Designing an antibody Fv against a Rhodobacterales serine protease

An arginine stands out on one helix of the target, a serine protease from Rhodobacterales: both chains of the starting antibody meet it. Around it lie acidic side chains, a hydrophobic patch and a glycine-rich loop. Nothing here is measured; every structure and outcome is a computed prediction.

Target sequence: MLNGFRAEQGLGTVAPSEKLEEAAMAHALDMMRGGFFDHRGSDGSDVMARVRRAGYGACAVAENIARGQGGLAEVMGDWVASPGHRANLSMPQVTGYGLVRAQGNIWVLVLGRDGC

Starting Fv: VH: DVQLQESGPSLVKPSQTLSLTCSVTGDSITRGHWSWIRKFPGNRLEYMGYVRYDGNTSYNPSLKSRISITRDTSKNQYYLDLNSVTTEDTATYYCANLLYNYWGQGTLVTVSA VL: DIVLTQSPATLSVTPGNSVSLSCRASQSVDNTYHWYQQKSHESPRLLIKYGRFRHSGIPSRFRGRGRGTRFRLSINSVETEDFGMYFCQQIGMNPDTFGGGTKLEIK

Structure prediction before any mutation:
């Protein structure tokens, strides 16, 4: 689904990354437990700090978050329809992603590139 | 490095309140979530609850009527109070930040007449 | 609450052999669970995060598998330092819950 969207834009594919998934999961659970919805973690971290904590040597990173969507198709459709979120999905330099859902339908997508 | 250390009495009488302190160094308790976990004789672990970065709490429903978790941000400490204890509350008590895997060493509290 | 049931309660093994420990959830937690080791008089040691990611410093002989309601922790070629208690913990639904533990002991 994500790579289908990127192919339509003439972009390279992104591959699942265990480190980006770990960072995404940590933030999703932080938001669930903290009862907040923000790119900033309860410890003051941003997405760059969280991916580096997971051992990802990021040179580029972006994050989309969502709450309430019951399935992948719905959340991807909403992100594609939202200009800021769509811009993140369309970043040409990213090569990897992590996508997770926590209790309460809290979704976190982290896109990144390492190795720079 | 972040370090957590439990302190408090090792012996509490039935019907009294069990009170413990967790002293945190290397990070601020105004960030993240700060938990209490206990291990019973027989090696069963029980999650008790946490205090959040903003001071709000979340408790295991099984303890909700008896538990209070509070904090003192000026001392960078957070506390466990467990009311009306019985011998079944005898356990090793740990403070922890489970999101980042920081654990104290644990303190054994025995509830005995 | 989500009940985690670990089996077997005790597992006796000769060092060098491999073992698999089971954890079953009363409802799906997908991959939002961890595995811990705990030796006598120590705090729990995180082994496997989110069902599959080894925590920093954990030997590759430890592996996690499974999503949903059935999870396994494998230990290839058990070493004498591996004996102790093993717990699964679910973290995807409040409150967090732990399994009852599996004691890994020398045969």
């Amino acid at each position: 689904m994500l790579n289908g969207f990127r192919a339509e834009q003439g972009l390279g594919t992104v591959a699942p990354s265990e480190k980006l998934e770990e960072a995404a999961m940590a933030h999703a659970l932080d938001m669930m437990r903290g009862g907040f919805f923000d790119h900033r973690g309860s410890d003051g971290s941003d997405v760059m700090a969280r991916v580096r904590r997971a051992g990802y040597g990021a040179c580029a990173v972006a994050e989309n978050i969502a709450r309430g969507q019951g399935g992948l198709a719905e959340v991807m459709g909403d992100w594609v329809a939202s200009p800021g979120h769509r811009a993140n999905l369309s970043m040409p330099q990213v090569t990897g992603y992590g996508l997770v859902r926590a209790q309460g339908n809290i979704w976190v997508l982290v896109l990144g590139r390492d190795g720079c | 490095d972040v370090q957590l250390q439990e302190s408090g009495p090792s012996l509490v009488k039935p019907s009294q309140t069990l009170s413990l302190t967790c002293s945190v160094t290397g990070d601020s308790i105004t960030r993240g979530h700060w938990s209490w976990i206990r291990k019973f004789p027989g090696n069963r672990l029980e999650y008790m609850g946490y205090v959040r970065y903003d001071g709000n709490t979340s408790y295991n429903p099984s303890l909700k009527s008896r538990i209070s978790i509070t904090r003192d941000t000026s001392k960078n400490q957070y506390y466990l109070d467990l009311n009306s204890v019985t011998t079944e509350d005898t356990a090793t008590y740990y403070c922890a930040n489970l999101l980042y895997n920081y654990w104290g060493q644990g303190t054994l509290v025995t509830v005995s007449a | 609450d989500i009940v985690l049931t670990q089996s077997p309660a005790t597992l006796s093994v000769t060092p060098g052999n491999s073992v698999s420990l089971s954890c079953r959830a009363s409802q799906s937690v997908d991959n939002t669970y961890h595995w811990y080791q705990q030796k006598s008089h120590e705090s729990p040691r995180l082994l496997i995060k989110y069902g599959r990611f080894r925590h920093s410093g954990i030997p590759s002989r430890f592996r996690g598998r499974g999503r949903g309601t059935r999870f396994r922790l494998s230990i290839n070629s058990v070493e004498t330092e591996d004996f102790g208690m093993y717990f699964c913990q679910q973290i995807g639904m409040n409150p967090d819950t732990f399994g009852g533990g599996t004691k890994l002991e020398i045969k």

The prefixes H: and L: mark the binder's heavy and light chains, and unprefixed residues belong to the target. Numbering runs sequentially along each chain, without an antibody scheme. Each trial is compared with the working design, the best so far.

Trial 1. The H:Y100R + L:K49Y variant's predicted affinity is far lower than that of the starting design. In CDR-H3, H:Y100 lies against D43 and R53 and hydrogen-bonds to both, while the framework residue L:K49 forms a salt bridge with E22. The variant cannot be placed reliably, so its contacts are unknown. Repulsion from R53 and loss of the salt bridge are both plausible causes.

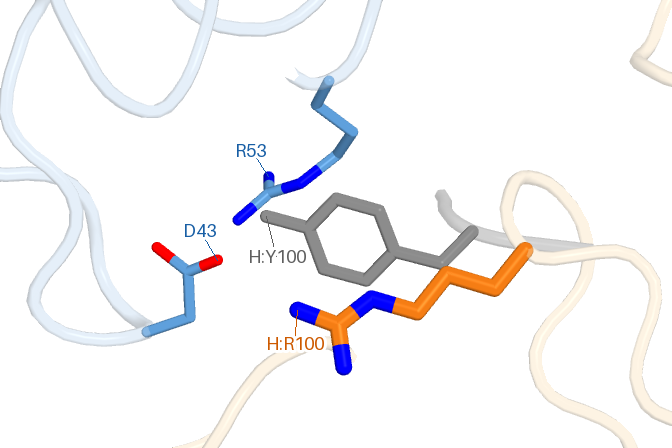
H:Y100R near D43 and R53, overlaid on the earlier pose, with the old side chain gray, the new one orange and target residues blue. The close-ups each come from a single predicted structure, whose polar contacts are dashed; a bond that most other predictions lack is treated as absent in the text.

Trial 2. Modelled binding improves after H:G32A, and the swap enters the working design. This CDR-H1 position keeps its backbone-to-backbone hydrogen bond with S42. Elsewhere H:L99 gains contact with D43, while H:Y100 loses its bond to R53 and L:F53 leaves E21. These shifts offer no clear explanation, but alanine is less flexible than glycine and may steady the loop.

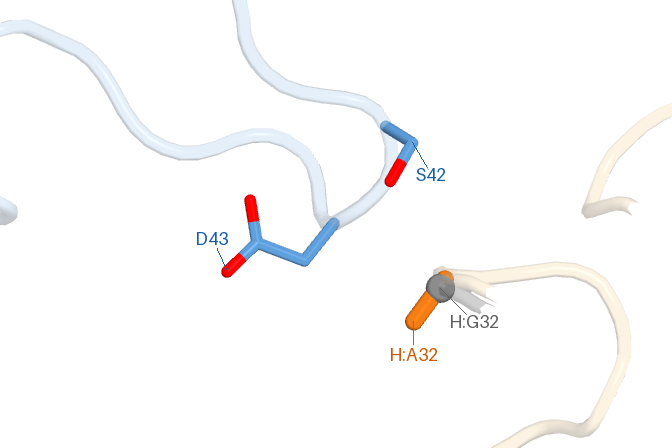
H:G32A with target residues S42 and D43.

Trial 3. Bearing H:R31A, the binder is predicted to hold the target less strongly. Alanine in this CDR-H1 position still touches D43, as arginine does, and neighbouring contacts shift both ways: H:Y53 leaves G34, for example, while H:Y100 regains its bond to R53. Losing a long, polar side chain beside the acidic D43 may be the cost.

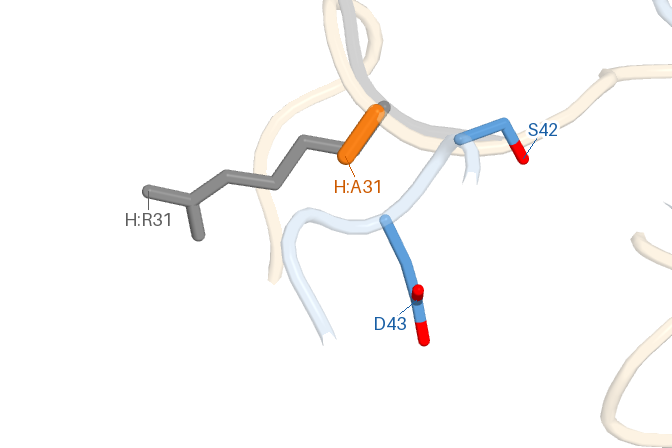
H:R31A beside S42 and D43 of the target.

Trial 4. In the model, H:Y53D + L:K49S is highly unfavorable to binding. The CDR-H2 ring of H:Y53 covers G34, F36 and S42, and L:K49 pairs with E22. No trustworthy arrangement emerges for the variant. Aspartate probably cannot replace the ring's surface, nor serine the charge. This is another large loss involving L:K49, though again with a second swap present.

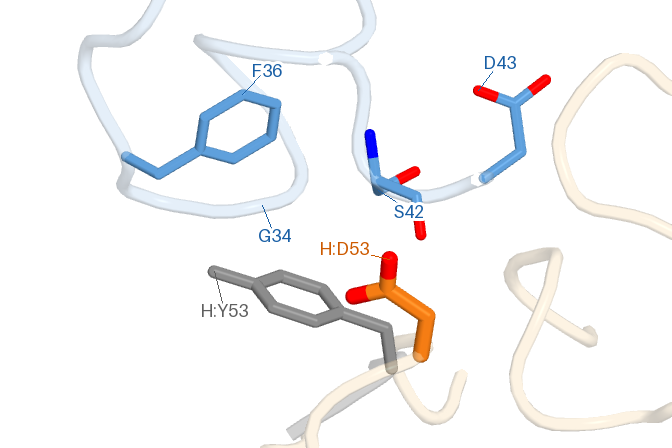
H:Y53D overlaid on the earlier pose, with target residues G34, F36, S42 and D43.

Trial 5. The H:A32Y variant's computed affinity is lower than that of the working design. Tyrosine gives up the backbone bond with S42 and rests against D43, while H:L99 and H:Y100 lose their packing there. The bulky ring seems to displace its neighbours at a position better suited to a small residue.

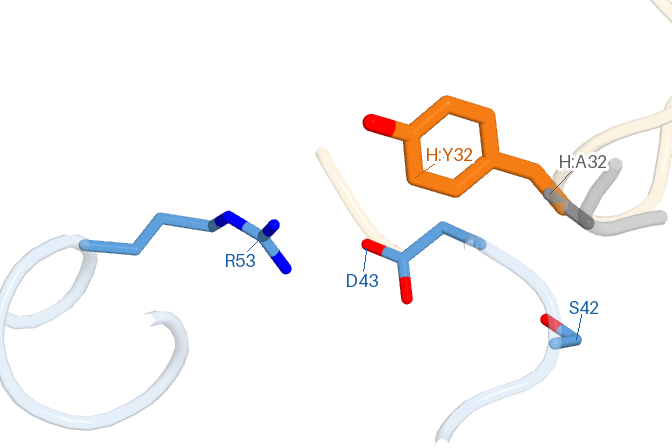
H:A32Y among target residues S42, D43 and R53.

Trial 6. Predicted binding deteriorates after H:R52L + L:Y50F + L:I91L. In CDR-H2, H:L52 still touches G34 but lacks arginine's hydrogen bond to its backbone. In CDR-L2, L:F50 keeps M25 and L29 and exchanges E22 for A26. In CDR-L3, L:L91 stays on L29 and adds a backbone hydrogen bond to R33. The lost bond to G34 is a possible cause, but the swaps cannot be separated.

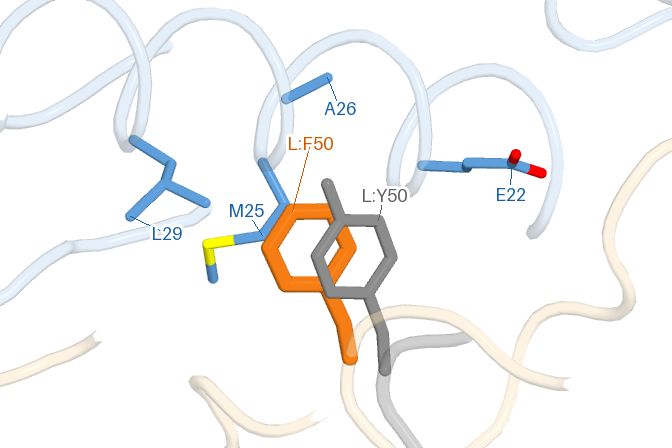
L:Y50F with target residues E22, M25, A26 and L29.

Trial 7. With H:A32S + L:I91L, the binder is expected to bind more strongly, and both swaps are carried forward. H:S32 retains the backbone pairing with S42 and adds another hydrogen bond to it, and H:Y100 recovers its bond to R53. L:L91 only grazes L29, M32 and R33, whereas isoleucine sits against L29. The contacts suggest that the small, polar serine helps, although neither swap is tested alone.

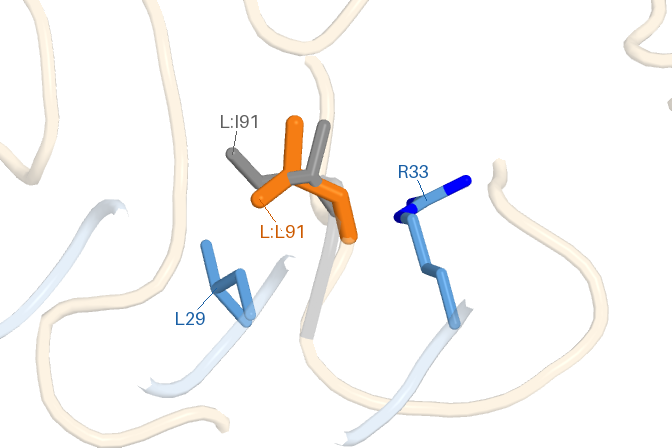
L:I91L near L29 and R33 of the target.

Trial 8. Placed in the working design, H:Y53L appears unfavorable to predicted binding. Leucine reaches the same G34, F36 and S42, yet H:S32 loses its added bond to S42 and H:R52 its bond to the G34 backbone. The flat ring may support these neighbouring bonds in a way that a branched side chain cannot.

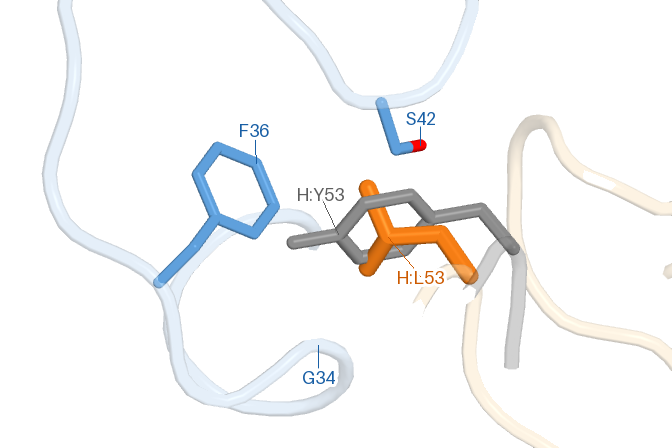
H:Y53L with target residues G34, F36 and S42.

Trial 9. The H:R31E variant's modelled affinity is lower than that of the working design. Glutamate touches D43 just as arginine does, so the contacts alone do not explain the drop. Repulsion between two nearby carboxylates is a reasonable inference.

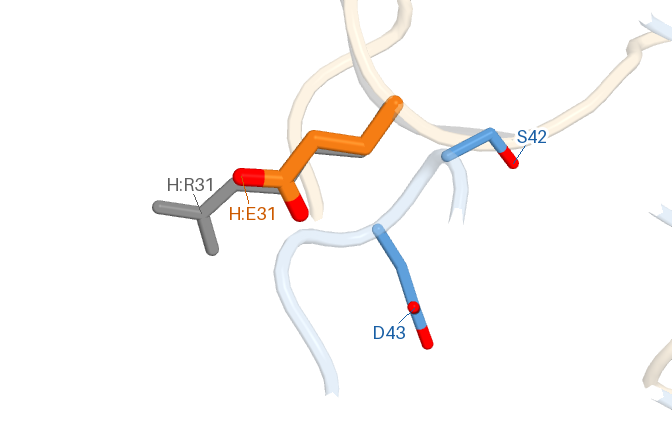
H:R31E beside target residues S42 and D43.

Trial 10. Computed binding improves after L:N31M + L:Y33F + L:R52K, and all three join the working design. In CDR-L1, L:N31 only brushes E21 and M25, whereas methionine settles against both. L:K52 preserves the CDR-L2 salt bridge with E21, and neither L:Y33 nor L:F33 makes lasting contact with the target. Elsewhere L:Y50 gains A26, and H:R52 loses its bond to G34. Fuller packing along the helix may explain the gain, but the credit belongs to the set.

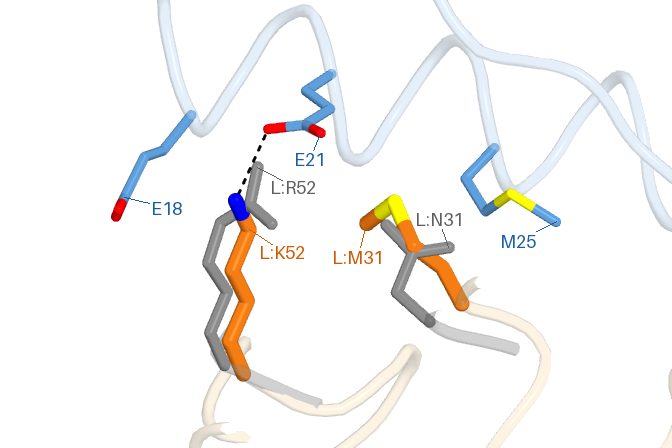
L:N31M and L:R52K with target residues E18, E21 and M25.

Trial 11. Bearing H:S32K + H:Y100W + L:D30T, the binder is predicted to bind far less strongly. H:K32 loses the bonds to S42 and scarcely reaches D43. H:W100 leans on R53 but loses D43 and the hydrogen bonds that tyrosine makes. In CDR-L1, L:T30 abandons the aspartate's salt bridge with R101. Each swap removes a polar anchor, and a new bond from H:H33 to S42 apparently cannot compensate.

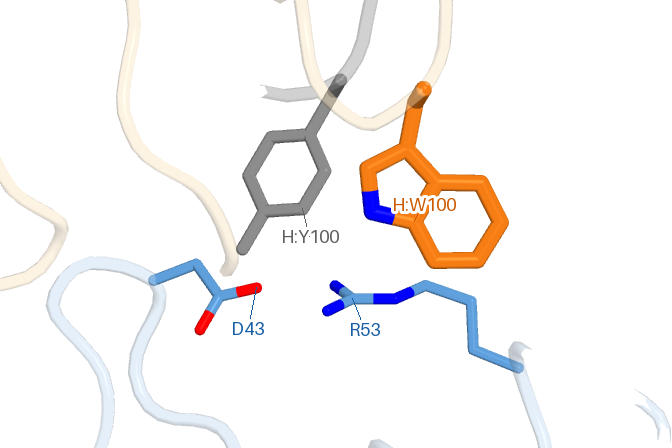
H:Y100W with D43 and R53 of the target.

Trial 12. H:Y53L, now placed in the updated working design, is again computed to be unfavorable to binding. This time leucine keeps only S42, leaving G34 and F36, and H:S32 again loses its added bond. A loss in both backgrounds strengthens the case for tyrosine.

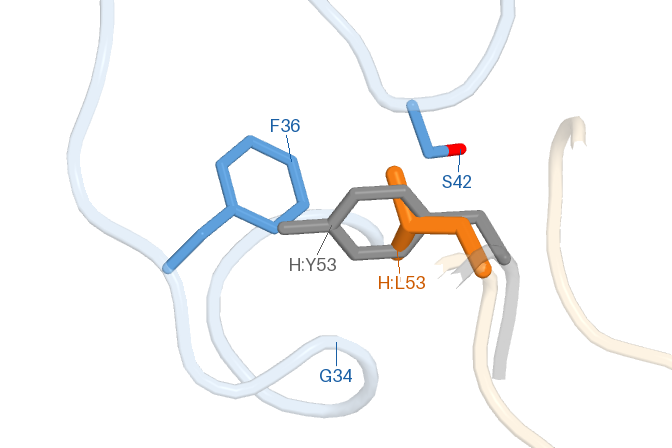
H:Y53L near target residues G34, F36 and S42.

Trial 13. The H:Y53V + L:Y50F variant's expected affinity is lower than that of the working design. The short valine touches S42 but misses G34 and F36, while L:F50 retains tyrosine's contacts with M25, A26 and L29. This points toward the heavy-chain swap, though the missing hydroxyl of L:Y50 could also matter.

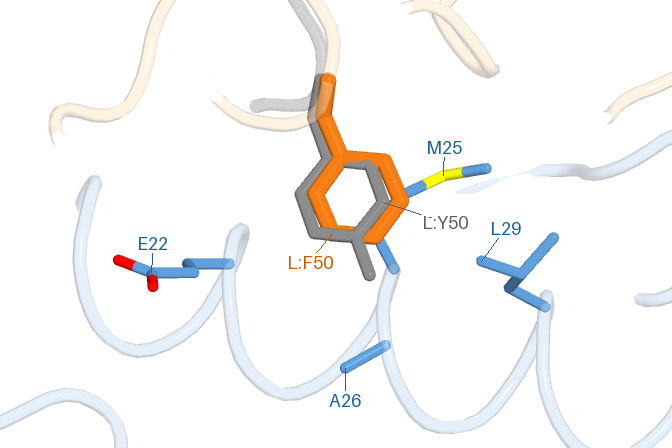
L:Y50F beside E22, M25, A26 and L29 of the target.

Trial 14. Predicted binding remains comparable after H:R31H, and the working design keeps arginine. Histidine stays against D43 but lacks the hydrogen bond that arginine now makes to its backbone, so that bond seems dispensable. Taken with alanine and glutamate, this suggests a preference for a sizeable polar side chain without negative charge.

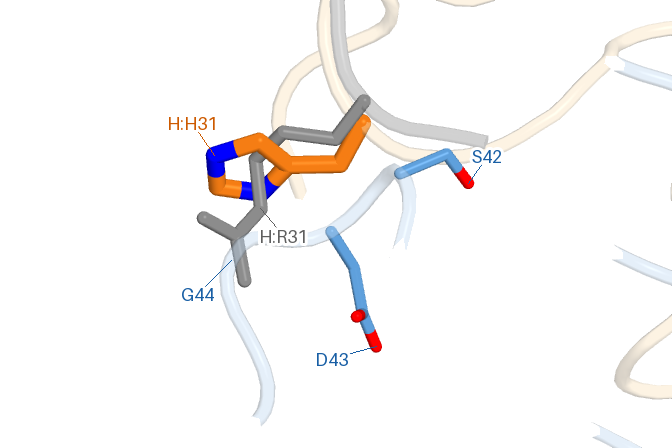
H:R31H with target residues S42, D43 and G44.

Trial 15. With H:S32N + H:H33A, the binder holds the target far less strongly in the model. H:N32 keeps the backbone pairing with S42 but not serine's added bond. H:H33, in CDR-H1, hydrogen-bonds to the side chain and backbone of D30 and lies against R33, and alanine does none of this. Losing the histidine is plausibly the larger cost, though it is not isolated.

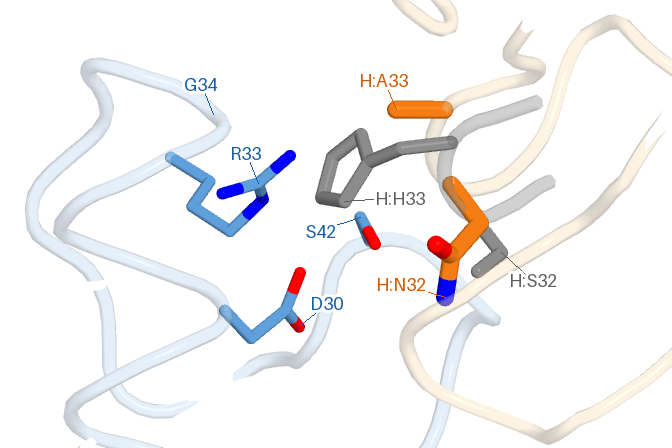
H:S32N and H:H33A with target residues D30, R33, G34 and S42.

The best design overall comes from trial 10 and differs from the start by H:G32S + L:N31M + L:Y33F + L:R52K + L:I91L. Its predicted binding is far better than that of the start, and its interface is modelled with confidence.

Final Fv: VH: DVQLQESGPSLVKPSQTLSLTCSVTGDSITRSHWSWIRKFPGNRLEYMGYVRYDGNTSYNPSLKSRISITRDTSKNQYYLDLNSVTTEDTATYYCANLLYNYWGQGTLVTVSA VL: DIVLTQSPATLSVTPGNSVSLSCRASQSVDMTFHWYQQKSHESPRLLIKYGKFRHSGIPSRFRGRGRGTRFRLSINSVETEDFGMYFCQQLGMNPDTFGGGTKLEIK

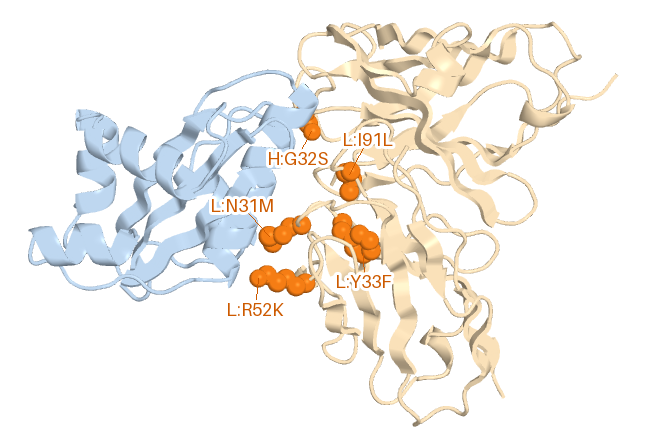
The whole final complex, with the target pale blue, the binder pale orange and side chains that differ from the start as orange spheres.

On the target's loop, the predictions favor a small residue such as H:S32 bonded to S42, the ring of H:Y53 over G34 and F36, and H:R31 or H:H31 beside D43. They also favor keeping rings that hydrogen-bond, H:H33 at D30 and H:Y100 between D43 and R53, although that evidence comes from combined swaps. R33 is held by H:H33, H:Y50, H:R52 and the acidic L:D96.

Along the helix, the favored design covers M25, A26 and L29 with the hydrophobic surfaces of L:M31 and L:Y50, and answers E22 and E21 with the basic L:K49 and L:K52. Nearby, L:D30 pairs with R101. The predictions argue against bulk in place of H:S32, alanine or an acid in place of H:R31, an aliphatic replacement for H:Y53, and combinations that strip away salt bridges and hydrogen bonds.